Q: The target is a helix-turn-helix domain from a bacterium of the Terrabacteria group, a fold best known for binding DNA. The binder is an antibody Fv.

Target sequence: MNWKEAKKIIASDPEVAQALKENEVEYKIIMQVLNARLEKKMTQKDLAVLANTQQANIARLESGKSNPSVNFLSKVAKGLGKKLEIRFV

Starting design, HC then LC: VH: EVQLVESGGGLVQPGGSLRLSCVASGLTLSAYAMSWVRQAPGKGLEWVSAISGVVGITYYSDSVKGRFTISRDSSMNTLYLQMDSLRVEDTAVYFCAREFRPSPLRPFVPHGDLDYWGQGTLVTVSS VL: QSVVTQPPSVSAAPGQKVTISCSGGSFNIGGFDVSWYQQLPGTAPKLLIYDDNKRPSGIPDRFSGSKSGTSATLDITGLQTGDEADYYCGTYDLSLDGGVFGGGTKLTVL

Predicted starting complex, target first:
Amino acid sequence: MNWKEAKKIIASDPEVAQALKENEVEYKIIMQVLNARLEKKMTQKDLAVLANTQQANIARLESGKSNPSVNFLSKVAKGLGKKLEIRFV
Amino acid sequence: EVQLVESGGGLVQPGGSLRLSCVASGLTLSAYAMSWVRQAPGKGLEWVSAISGVVGITYYSDSVKGRFTISRDSSMNTLYLQMDSLRVEDTAVYFCAREFRPSPLRPFVPHGDLDYWGQGTLVTVSS
Amino acid sequence: QSVVTQPPSVSAAPGQKVTISCSGGSFNIGGFDVSWYQQLPGTAPKLLIYDDNKRPSGIPDRFSGSKSGTSATLDITGLQTGDEADYYCGTYDLSLDGGVFGGGTKLTVL
């Protein structure tokens, strides 16, 4: 599911839509990690191994519990076979 | 007003099947993580299954894995629990519940914050 | 048996304070948020505390939660007879890959 499709579902509920306004960057990061992991048919455990981290850290990231560092996101991107790119727009 | 209404409970013999429904109003069901939680008579709460908001990743307790299937229908705003190969120990009141919190948001995966519950439907598995 | 344990019962007089414990490990309470639920007789559970120590709208501040390490606590002050209920802690468990509840604590107001 791409971010545009996910935003449509989120926007259809007033309470979740308000939360999107307040946390869009966090949602987008979580959605990108989740989509990339699912596209590669990886479990959270599989990704944790490839990212050289604990499964709990992947679970907390995808749940929105953590405030991930740039270094951690870079490790996750590497585990997904991707490069981390950050843009200021 | 948010409302969750369960239905589909009843009496069934061991080895039988039932499908539970949870109709939501006042919320977009697919935007939230949703859970089924059961309570055997005189016993505590037991989490059974969940489906994540948006993407729809499914989760099952070991006690029901391979026998129960959680699903949802966005057009009907309804959550389902298909229960197959029922056992006497599956006898319980089954609740559906919404997993969501206002900030930071975690609508994509279950994490145990069940902020709204239905009234439950009774499933009795008996010969 | 739950991987998260609670005392089976607690009691206190009206106006008193009671403390309900919830003990687990690093795979659940130590790593993930704790929630607390009240279940009045014959009713569905109601969320009292989320994110370890936060109250939903409409929950009075005489209910408070806290967490230290792998243990969580629900404090109820100014006990009322209407507080007589079963109380459950809940969290995520990494090894079970799902939600978990404590066994429940029956509160009696004497």

How does this starting design sit on the target?

A: Residues are numbered sequentially along each chain. HC does most of the work. In CDR-H1, T28 hydrogen-bonds to the target's S12 and D13, and Y32 hydrogen-bonds to D13 and packs against V16. In CDR-H2, V54, V55 and I57 lie along the target's A6, I9, M31, L34 and L38. In CDR-H3, R98 forms a salt bridge with the target's E15, while F108 reaches I10, Y27, I30 and M31. LC covers the edge: F32 meets the target's A59 and R60, L94 meets Q55 and A56, and D33 and D51 pair with K65.

Q: How far can the contacts and outcomes be trusted?

A: Both are computed, not measured: a structure prediction model supplies each pose, and its score for the interface is the basis for inferring what a substitution does. Whether any of these designs really binds is unknown.

Q: Take CDR-H3 first. What about a variant with HC S103D, L105E and R106K?

A: In the starting design, which is the first baseline, S103 has no steady contact. L105 packs on the target's Y27, and R106 lies against K65, placing two positive charges close together. The variant is predicted to be strongly damaging, so the baseline stands. The model finds no dependable placement for it, so there are no new contacts to read. K106 keeps the positive charge near K65, so that substitution offers no obvious relief, but the harm can't be assigned to any one of the three.

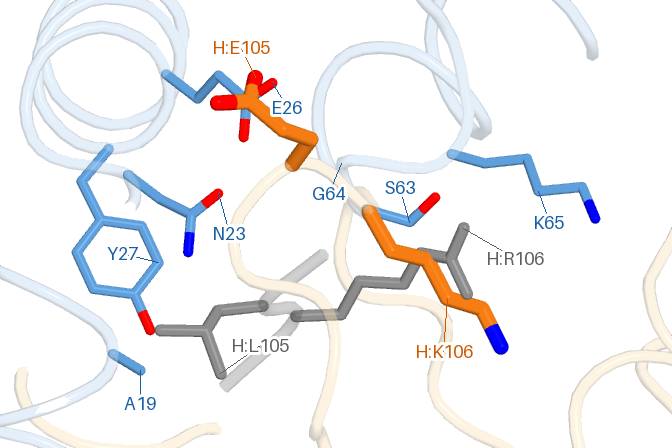
HC L105E and R106K, laid onto the earlier design's pose near the target's Y27, S63 and K65, with old side chains gray, new ones orange and target residues blue. Each close-up shows one of several predicted models, with close polar atoms joined by dashes; the description keeps to bonds found in a majority of the models.

Q: Now CDR-H1, with one change in CDR-H3: HC T28F, Y32K and F100M together?

A: T28 hydrogen-bonds to S12, through both that residue's side chain and its backbone, and T28's own backbone bonds to D13. Y32 hydrogen-bonds to D13 and packs on D13 and V16. F100 has no steady contact. The variant scores far below the baseline, which is kept, and again the predicted pose is too uncertain to interpret. On charge alone, K32 ought to suit the acidic D13, so the drop remains unexplained and belongs to the three substitutions jointly.

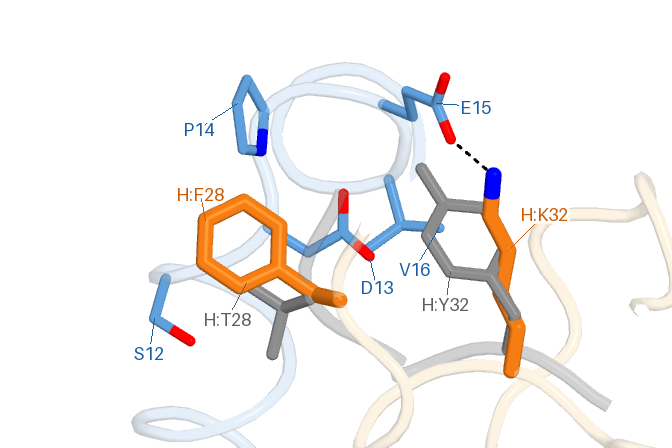
HC Y32K and T28F beside the target's S12, D13, E15 and V16.

Q: What does a single substitution, HC R98H, do?

A: R98, in CDR-H3, makes a salt bridge with the target's E15. The predicted effect of replacing it is negative, and the baseline is unchanged. The model no longer places the binder with confidence, so what H98 would touch is unknown. A plausible reason is charge: histidine is shorter than arginine and mostly neutral at physiological pH, making it a weaker partner for a glutamate.

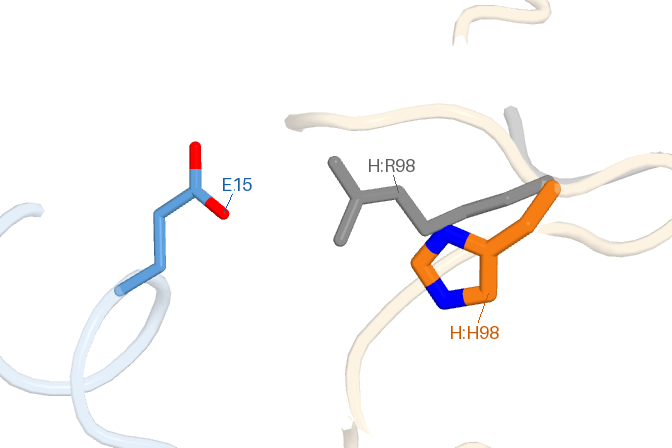
HC R98H, laid onto the earlier design's pose, beside the target's E15.

Q: And a variant combining HC V55L in CDR-H2 with R101I and R106V in CDR-H3?

A: V55 packs on the target's M31, R101 has no steady contact, and R106 sits against the like-charged K65. Here the modelled interface improves by a large margin, and all three substitutions enter the baseline. L55 now covers M1, M31 and L34. V106 packs on Y27, I30 and S63, and its backbone hydrogen-bonds to that of S63. I101 only grazes V16 and Y27. Elsewhere, S103 gains a hydrogen bond to N23, L105 packs on K65 and V109 on L34. Removing a positive charge from beside K65 while adding hydrophobic contact probably helps, though the shares of the three can't be separated.

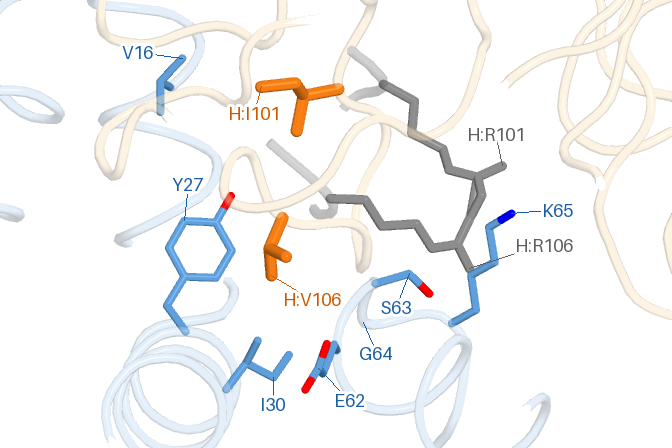
HC R106V and R101I near the target's V16, Y27, I30, S63 and K65.

Q: From that baseline, how do HC L55I, I57R and L105R fare together?

A: L55 packs on the target's M1, M31 and L34, and I57 on L38. L105 bonds through its backbone to Y27 and packs on S63 and K65. The variant scores level with the baseline, so nothing is carried forward. I55 keeps only L34, R57 still lies on L38, and R105 retains the backbone bond while bringing a positive charge near K65. V109 also lets go of S63. The contacts don't show why these apparent losses cost so little; one substitution may be offsetting another.

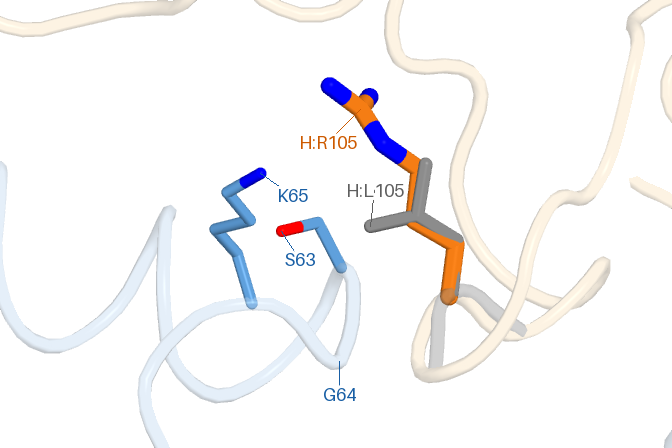
HC L105R near the target's S63, G64 and K65.

Q: What about HC S103N and F108W with LC F32L?

A: S103 hydrogen-bonds to the target's N23. F108 is buried among I10, Y27, I30, M31 and L34, and LC F32 packs on A59. The variant is predicted to be damaging, and the baseline holds. N103 shifts to Y27, packing there and bonding through its backbone. W108 leaves the hydrophobic cluster for S63, and LC L32 merely brushes A56, A59 and R60. F100 picks up E15, while V109 loses L34. Tryptophan's extra bulk may be hard to accommodate at 108, but the other two substitutions could share the blame.

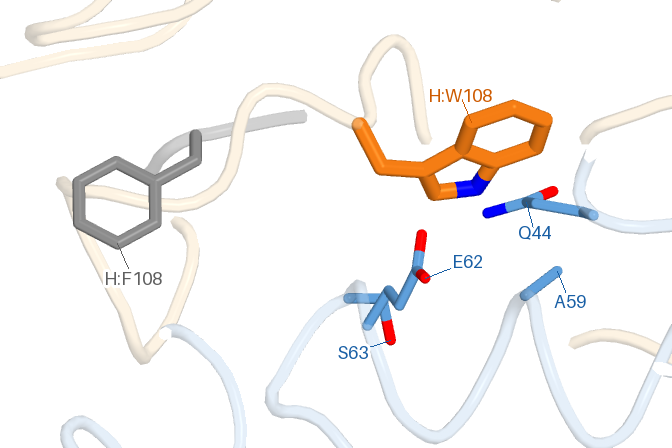
HC F108W near the target's Q44, A59, E62 and S63, with the old binder laid onto the new pose.

Q: Suppose HC I57F and S103M are joined by LC G31A?

A: I57 packs on the target's L38, S103 hydrogen-bonds to N23, and LC G31 makes a backbone hydrogen bond to R60. The predicted effect is strongly negative, and the baseline doesn't move. F57 and LC A31 keep the contacts of the residues they replace, but M103 only skims E22. Further along CDR-H3, V106 loses its bond to and packing on S63, and P107 loses Y27, though H111 gains K65. Methionine can't replace serine's side-chain hydrogen bond, which may contribute; the combination doesn't prove it.

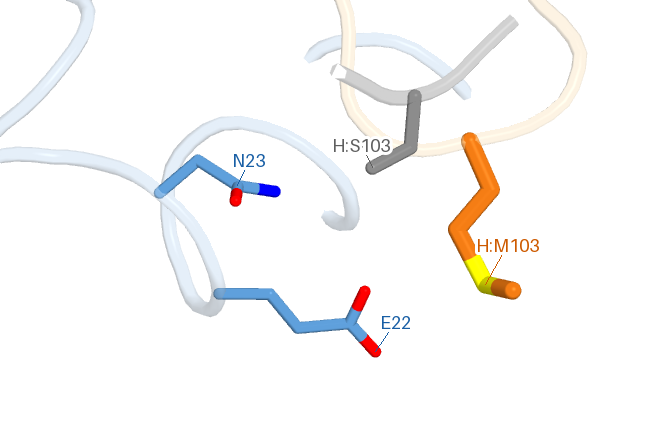
HC S103M beside the target's E22 and N23.

Q: What happens with HC Y32R alone?

A: In the current baseline, Y32 hydrogen-bonds to the target's D13 and E15 and packs on D13 and V16. The substitution is predicted to be advantageous, and R32 joins the baseline. It keeps the packing and forms salt bridges with both D13 and E15. Nearby, A31 now packs on D13, S103 adds a hydrogen bond to E22, and P107 reaches I10. T28 keeps S12's side chain but gives up that residue's backbone and D13. The likely reason is charge: a positive side chain between two acidic residues.

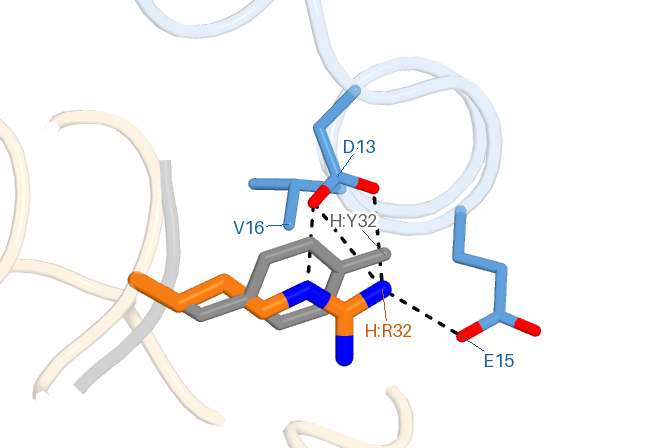
HC Y32R beside the target's D13, E15 and V16.

Q: With R32 in place, consider HC S30N and D113Q plus LC G31F.

A: S30 barely reaches the target's I9, D113 has no steady contact, and LC G31 just grazes R60. The variant scores above the baseline, so all three are carried forward. N30 packs on I9, as does its neighbor A31. LC F31 spreads over A56, A59 and R60, while Q113 still touches nothing steadily. There is a price: LC F32 leaves A59, and LC D51 loses its salt bridge with K65. A large aromatic side chain in place of glycine probably adds useful hydrophobic contact, but the gain belongs to the set.

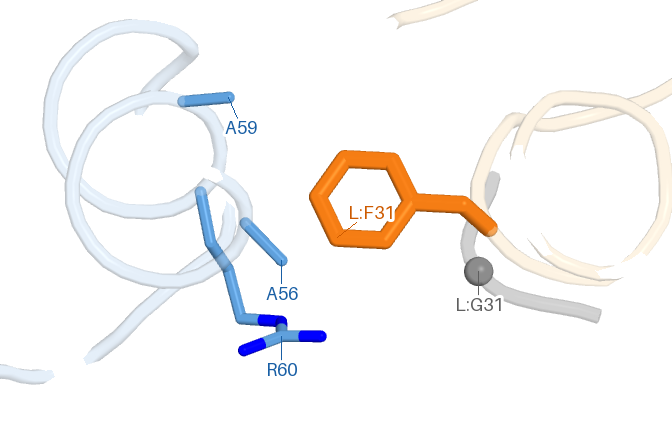
LC G31F beside the target's A56, A59 and R60.

Q: Does HC V109I, on its own, matter?

A: V109, in CDR-H3, packs on the target's L34. The substitution is predicted to be neutral, and V109 stays. I109 holds L34 and adds S63. Both side chains are hydrophobic and close in size, which fits the lack of change.

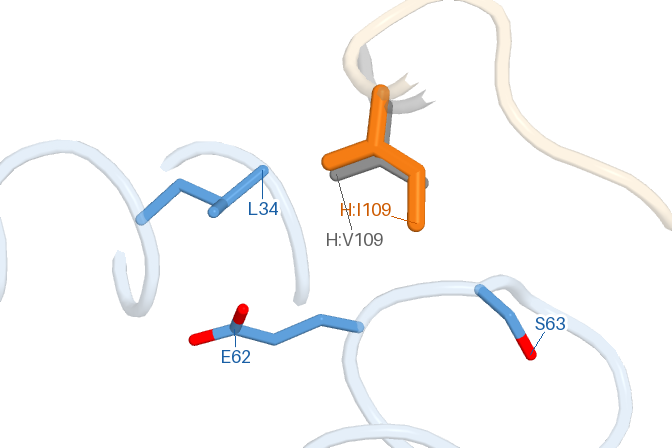
HC V109I near the target's L34, E62 and S63.

Q: And HC H111R, also alone?

A: H111 packs on the target's S63. The modelled interface deteriorates sharply, and the baseline is kept. R111 loses S63 and brings its positive charge close to K65. F108 gains I30 and V109 gains E62, but R32 drops V16, S103 drops N23, and V106 loses its backbone bond to S63. Repulsion between like charges is a reasonable explanation.

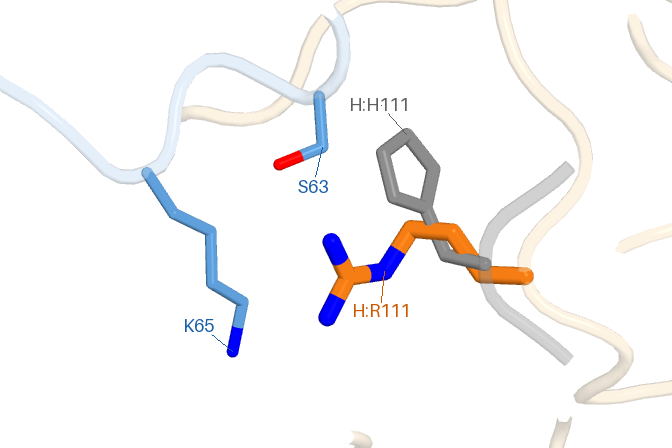
HC H111R beside the target's S63 and K65.

Q: How about HC S103R and P107A with LC L94F?

A: S103 hydrogen-bonds to the target's E22 and N23, P107 packs on V16 and Y27, and LC L94 lies on Q55 and A56. This variant is predicted to be highly damaging, leaving the baseline as it was. LC F94 actually gains, adding A59 and a backbone hydrogen bond to Q55. R103, however, finds no steady partner, and A107 only brushes V16. I101 picks up V16, but A31 loses I9, R32 loses V16 and L105 loses K65. Alanine's smaller size may explain the thinner contact at 107; the overall loss can't be assigned.

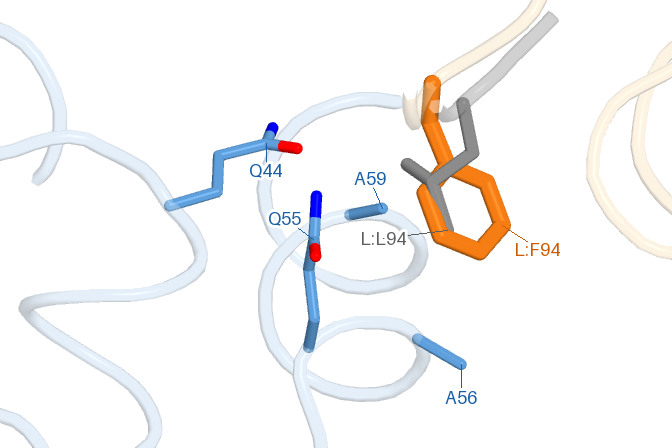
LC L94F near the target's Q44, Q55, A56 and A59.

Q: Next, HC R32H, L55I and F108I in one variant?

A: R32 pairs with the target's D13 and E15 and packs on D13 and V16. L55 covers M1, M31 and L34, while F108 covers I10, Y27, M31 and L34. The variant scores far below the baseline, which remains. H32 keeps a hydrogen bond to D13 but no salt bridge, I55 loses M1, and I108 keeps only Y27. T28 recovers its bonds to S12's backbone and D13, yet A31 loses I9, S103 loses N23, and L105 loses its backbone bond to Y27. Less positive charge at 32 and a smaller, non-aromatic side chain at 108 are both plausible causes.

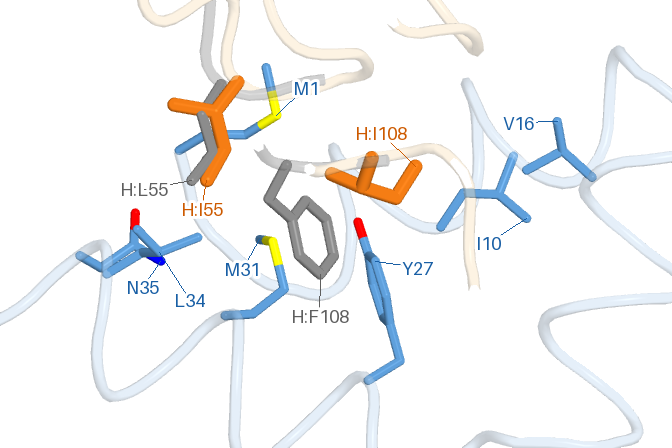
HC F108I and L55I near the target's I10, Y27, M31 and L34.

Q: What does HC A31N do by itself?

A: A31, in CDR-H1, packs on the target's I9 and D13. The predicted effect is negative, and alanine is retained. N31 keeps both contacts and adds a hydrogen bond to S12, but T28 loses its own bond there, R32 no longer packs on D13, and L55 drops M1. The larger, polar side chain may disturb its neighbors, though the contacts don't settle the matter.

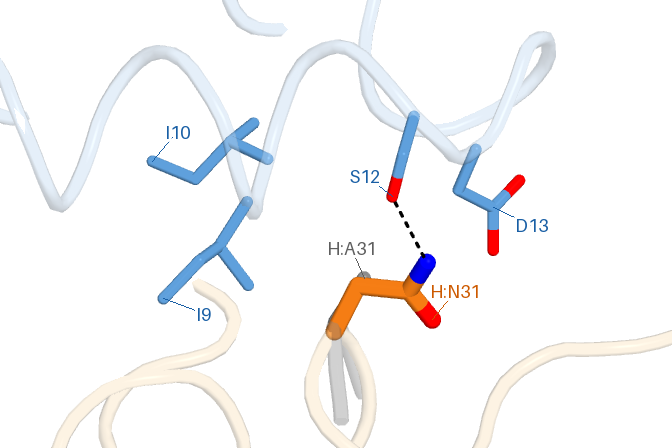
HC A31N near the target's I9, I10, S12 and D13.

Q: And HC T28Q, again a single substitution?

A: T28 hydrogen-bonds to the target's S12 and packs on it. The substitution is predicted to be tolerated, with no real change in score, so the baseline keeps T28. Q28 still packs on S12 but makes no hydrogen bond, which suggests that this bond contributes little to the prediction.

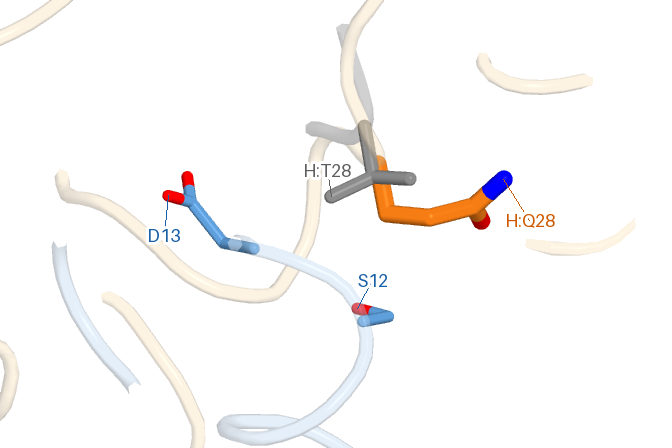
HC T28Q beside the target's S12 and D13.

Q: Consider HC T28S, L55E and P107S together.

A: T28 bonds to and packs on the target's S12, L55 packs on M1, M31 and L34, and P107 on V16 and Y27. The variant is predicted to be severely damaging, and the baseline stays put. S28 reproduces the threonine's contacts. E55 still lies on M31 and L34 but loses M1, and S107 moves to S63, bonding to its backbone. I57 gains L34, while S103 loses E22 and L105 loses both Y27 and K65. An acidic side chain against methionine and leucine is a likely liability, though P107S may also contribute.

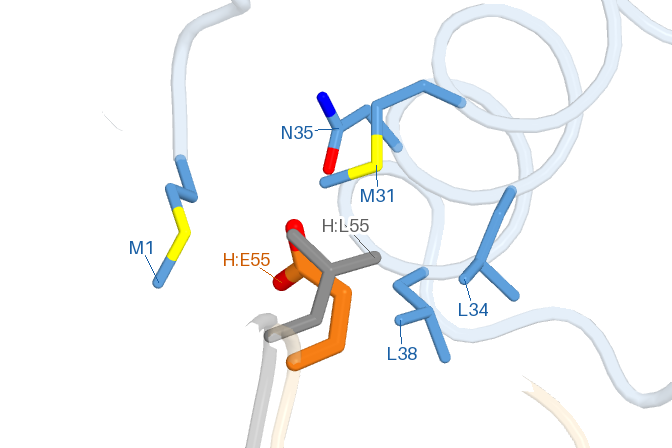
HC L55E near the target's M1, M31, L34 and L38.

Q: What of HC P104F and V106I with LC F31Y?

A: P104 skims the target's N23, Y27, S63, G64 and K65. V106 packs on Y27, I30 and S63, with a backbone-to-backbone bond to S63, and LC F31 covers A56, A59 and R60. The modelled interface deteriorates badly, and the baseline is unchanged. F104 grazes only N23 and G64, I106 keeps its packing but not the S63 bond, and LC Y31 keeps A56 and bonds through its backbone to R60. I101 gains V16 and V109 gains E62 and S63, while S103 loses N23. Added bulk in CDR-H3 may be the trouble, but the substitutions can't be told apart.

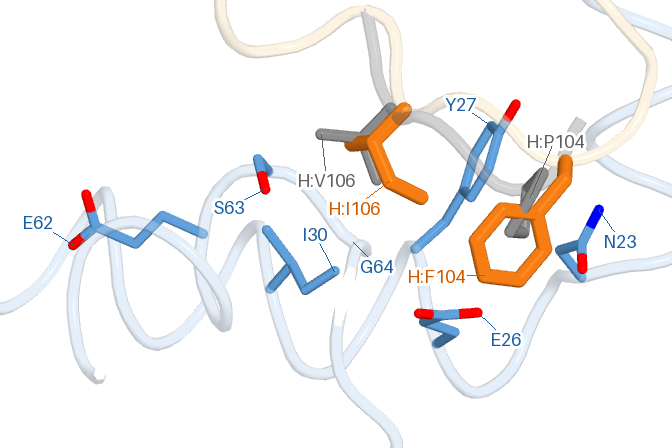
HC V106I and P104F near the target's N23, Y27, I30, S63 and G64.

Q: And HC L105I and F108W, again with LC F31Y?

A: L105 packs on the target's K65 and bonds through its backbone to Y27. F108 packs on I10, Y27, M31 and L34, and LC F31 on A56, A59 and R60. The variant scores far below the baseline. I105 keeps its predecessor's contacts. W108 gives up I10 but gains W3 and I30, and LC Y31 hydrogen-bonds to Q54 while losing A59. I57 gains L34 and I101 gains V16, but A31 loses I9, R32 loses its packing on D13, and V109 loses L34. These mixed changes don't explain so large a drop; tryptophan's bulk is one possibility.

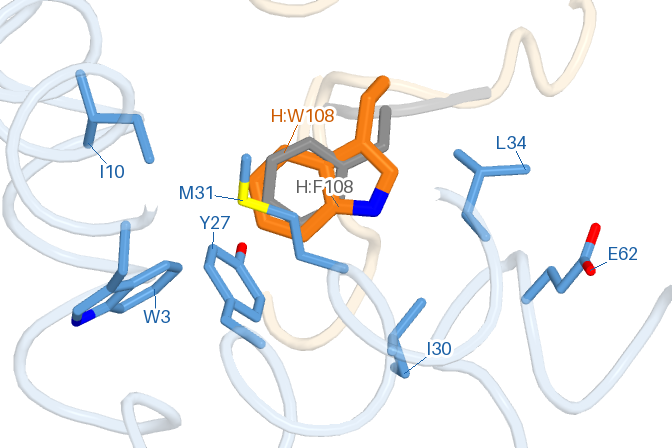
HC F108W near the target's W3, I10, Y27, I30, M31 and L34.

Q: Which design is best overall, then?

A: The one carrying HC S30N, Y32R, V55L, R101I, R106V and D113Q with LC G31F. It is predicted to be far better than the starting design, with a confidently modelled interface.

Final design, HC then LC: VH: EVQLVESGGGLVQPGGSLRLSCVASGLTLNARAMSWVRQAPGKGLEWVSAISGVLGITYYSDSVKGRFTISRDSSMNTLYLQMDSLRVEDTAVYFCAREFIPSPLVPFVPHGQLDYWGQGTLVTVSS VL: QSVVTQPPSVSAAPGQKVTISCSGGSFNIGFFDVSWYQQLPGTAPKLLIYDDNKRPSGIPDRFSGSKSGTSATLDITGLQTGDEADYYCGTYDLSLDGGVFGGGTKLTVL

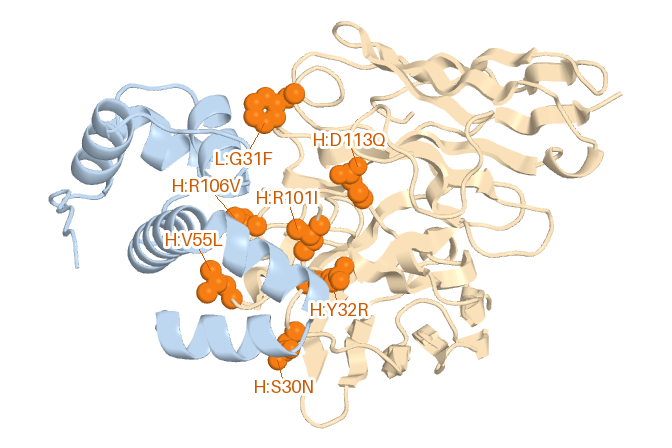
The whole final complex, with the target pale blue, the binder pale orange and the side chains that differ from the start shown as orange spheres.

Q: So what does this target want from a binder?

A: The predictions favor a positive side chain at HC 32, facing the target's acidic D13 and E15. Arginine there is the clearest gain, because it was tested alone. R98 also mattered in the starting design, although it has no steady contact in the final one.

The target's hydrophobic surface, from M1 and I10 to Y27, M31 and L34, favors leucine at HC 55 and phenylalanine at HC 108. Isoleucine at 55 appears in both a neutral and a damaging variant, so its effect is open, while glutamate there looks risky. Every replacement of F108 came in a losing combination, which supports keeping it without proving the point.

Near K65, the predictions favor avoiding extra positive charge. H111R is the isolated warning, and the gain that included R106V agrees. The rule isn't absolute, since L105R sat in a neutral variant. Valine at 106 looks suitable, whereas isoleucine there appeared only in a losing set.

Small residues suit parts of the loops. A31 in HC is better left alone, and S103, which hydrogen-bonds to E22 and N23, lost in every combination that replaced it. P107 did too. T28Q and V109I are neutral alone, so those positions offer some freedom.

On LC, phenylalanine at 31 suits the patch formed by A56, A59 and R60. Tyrosine there appeared only in losing variants, never alone. D33, which pairs with K65, was never varied, but its charge is a sensible feature to keep.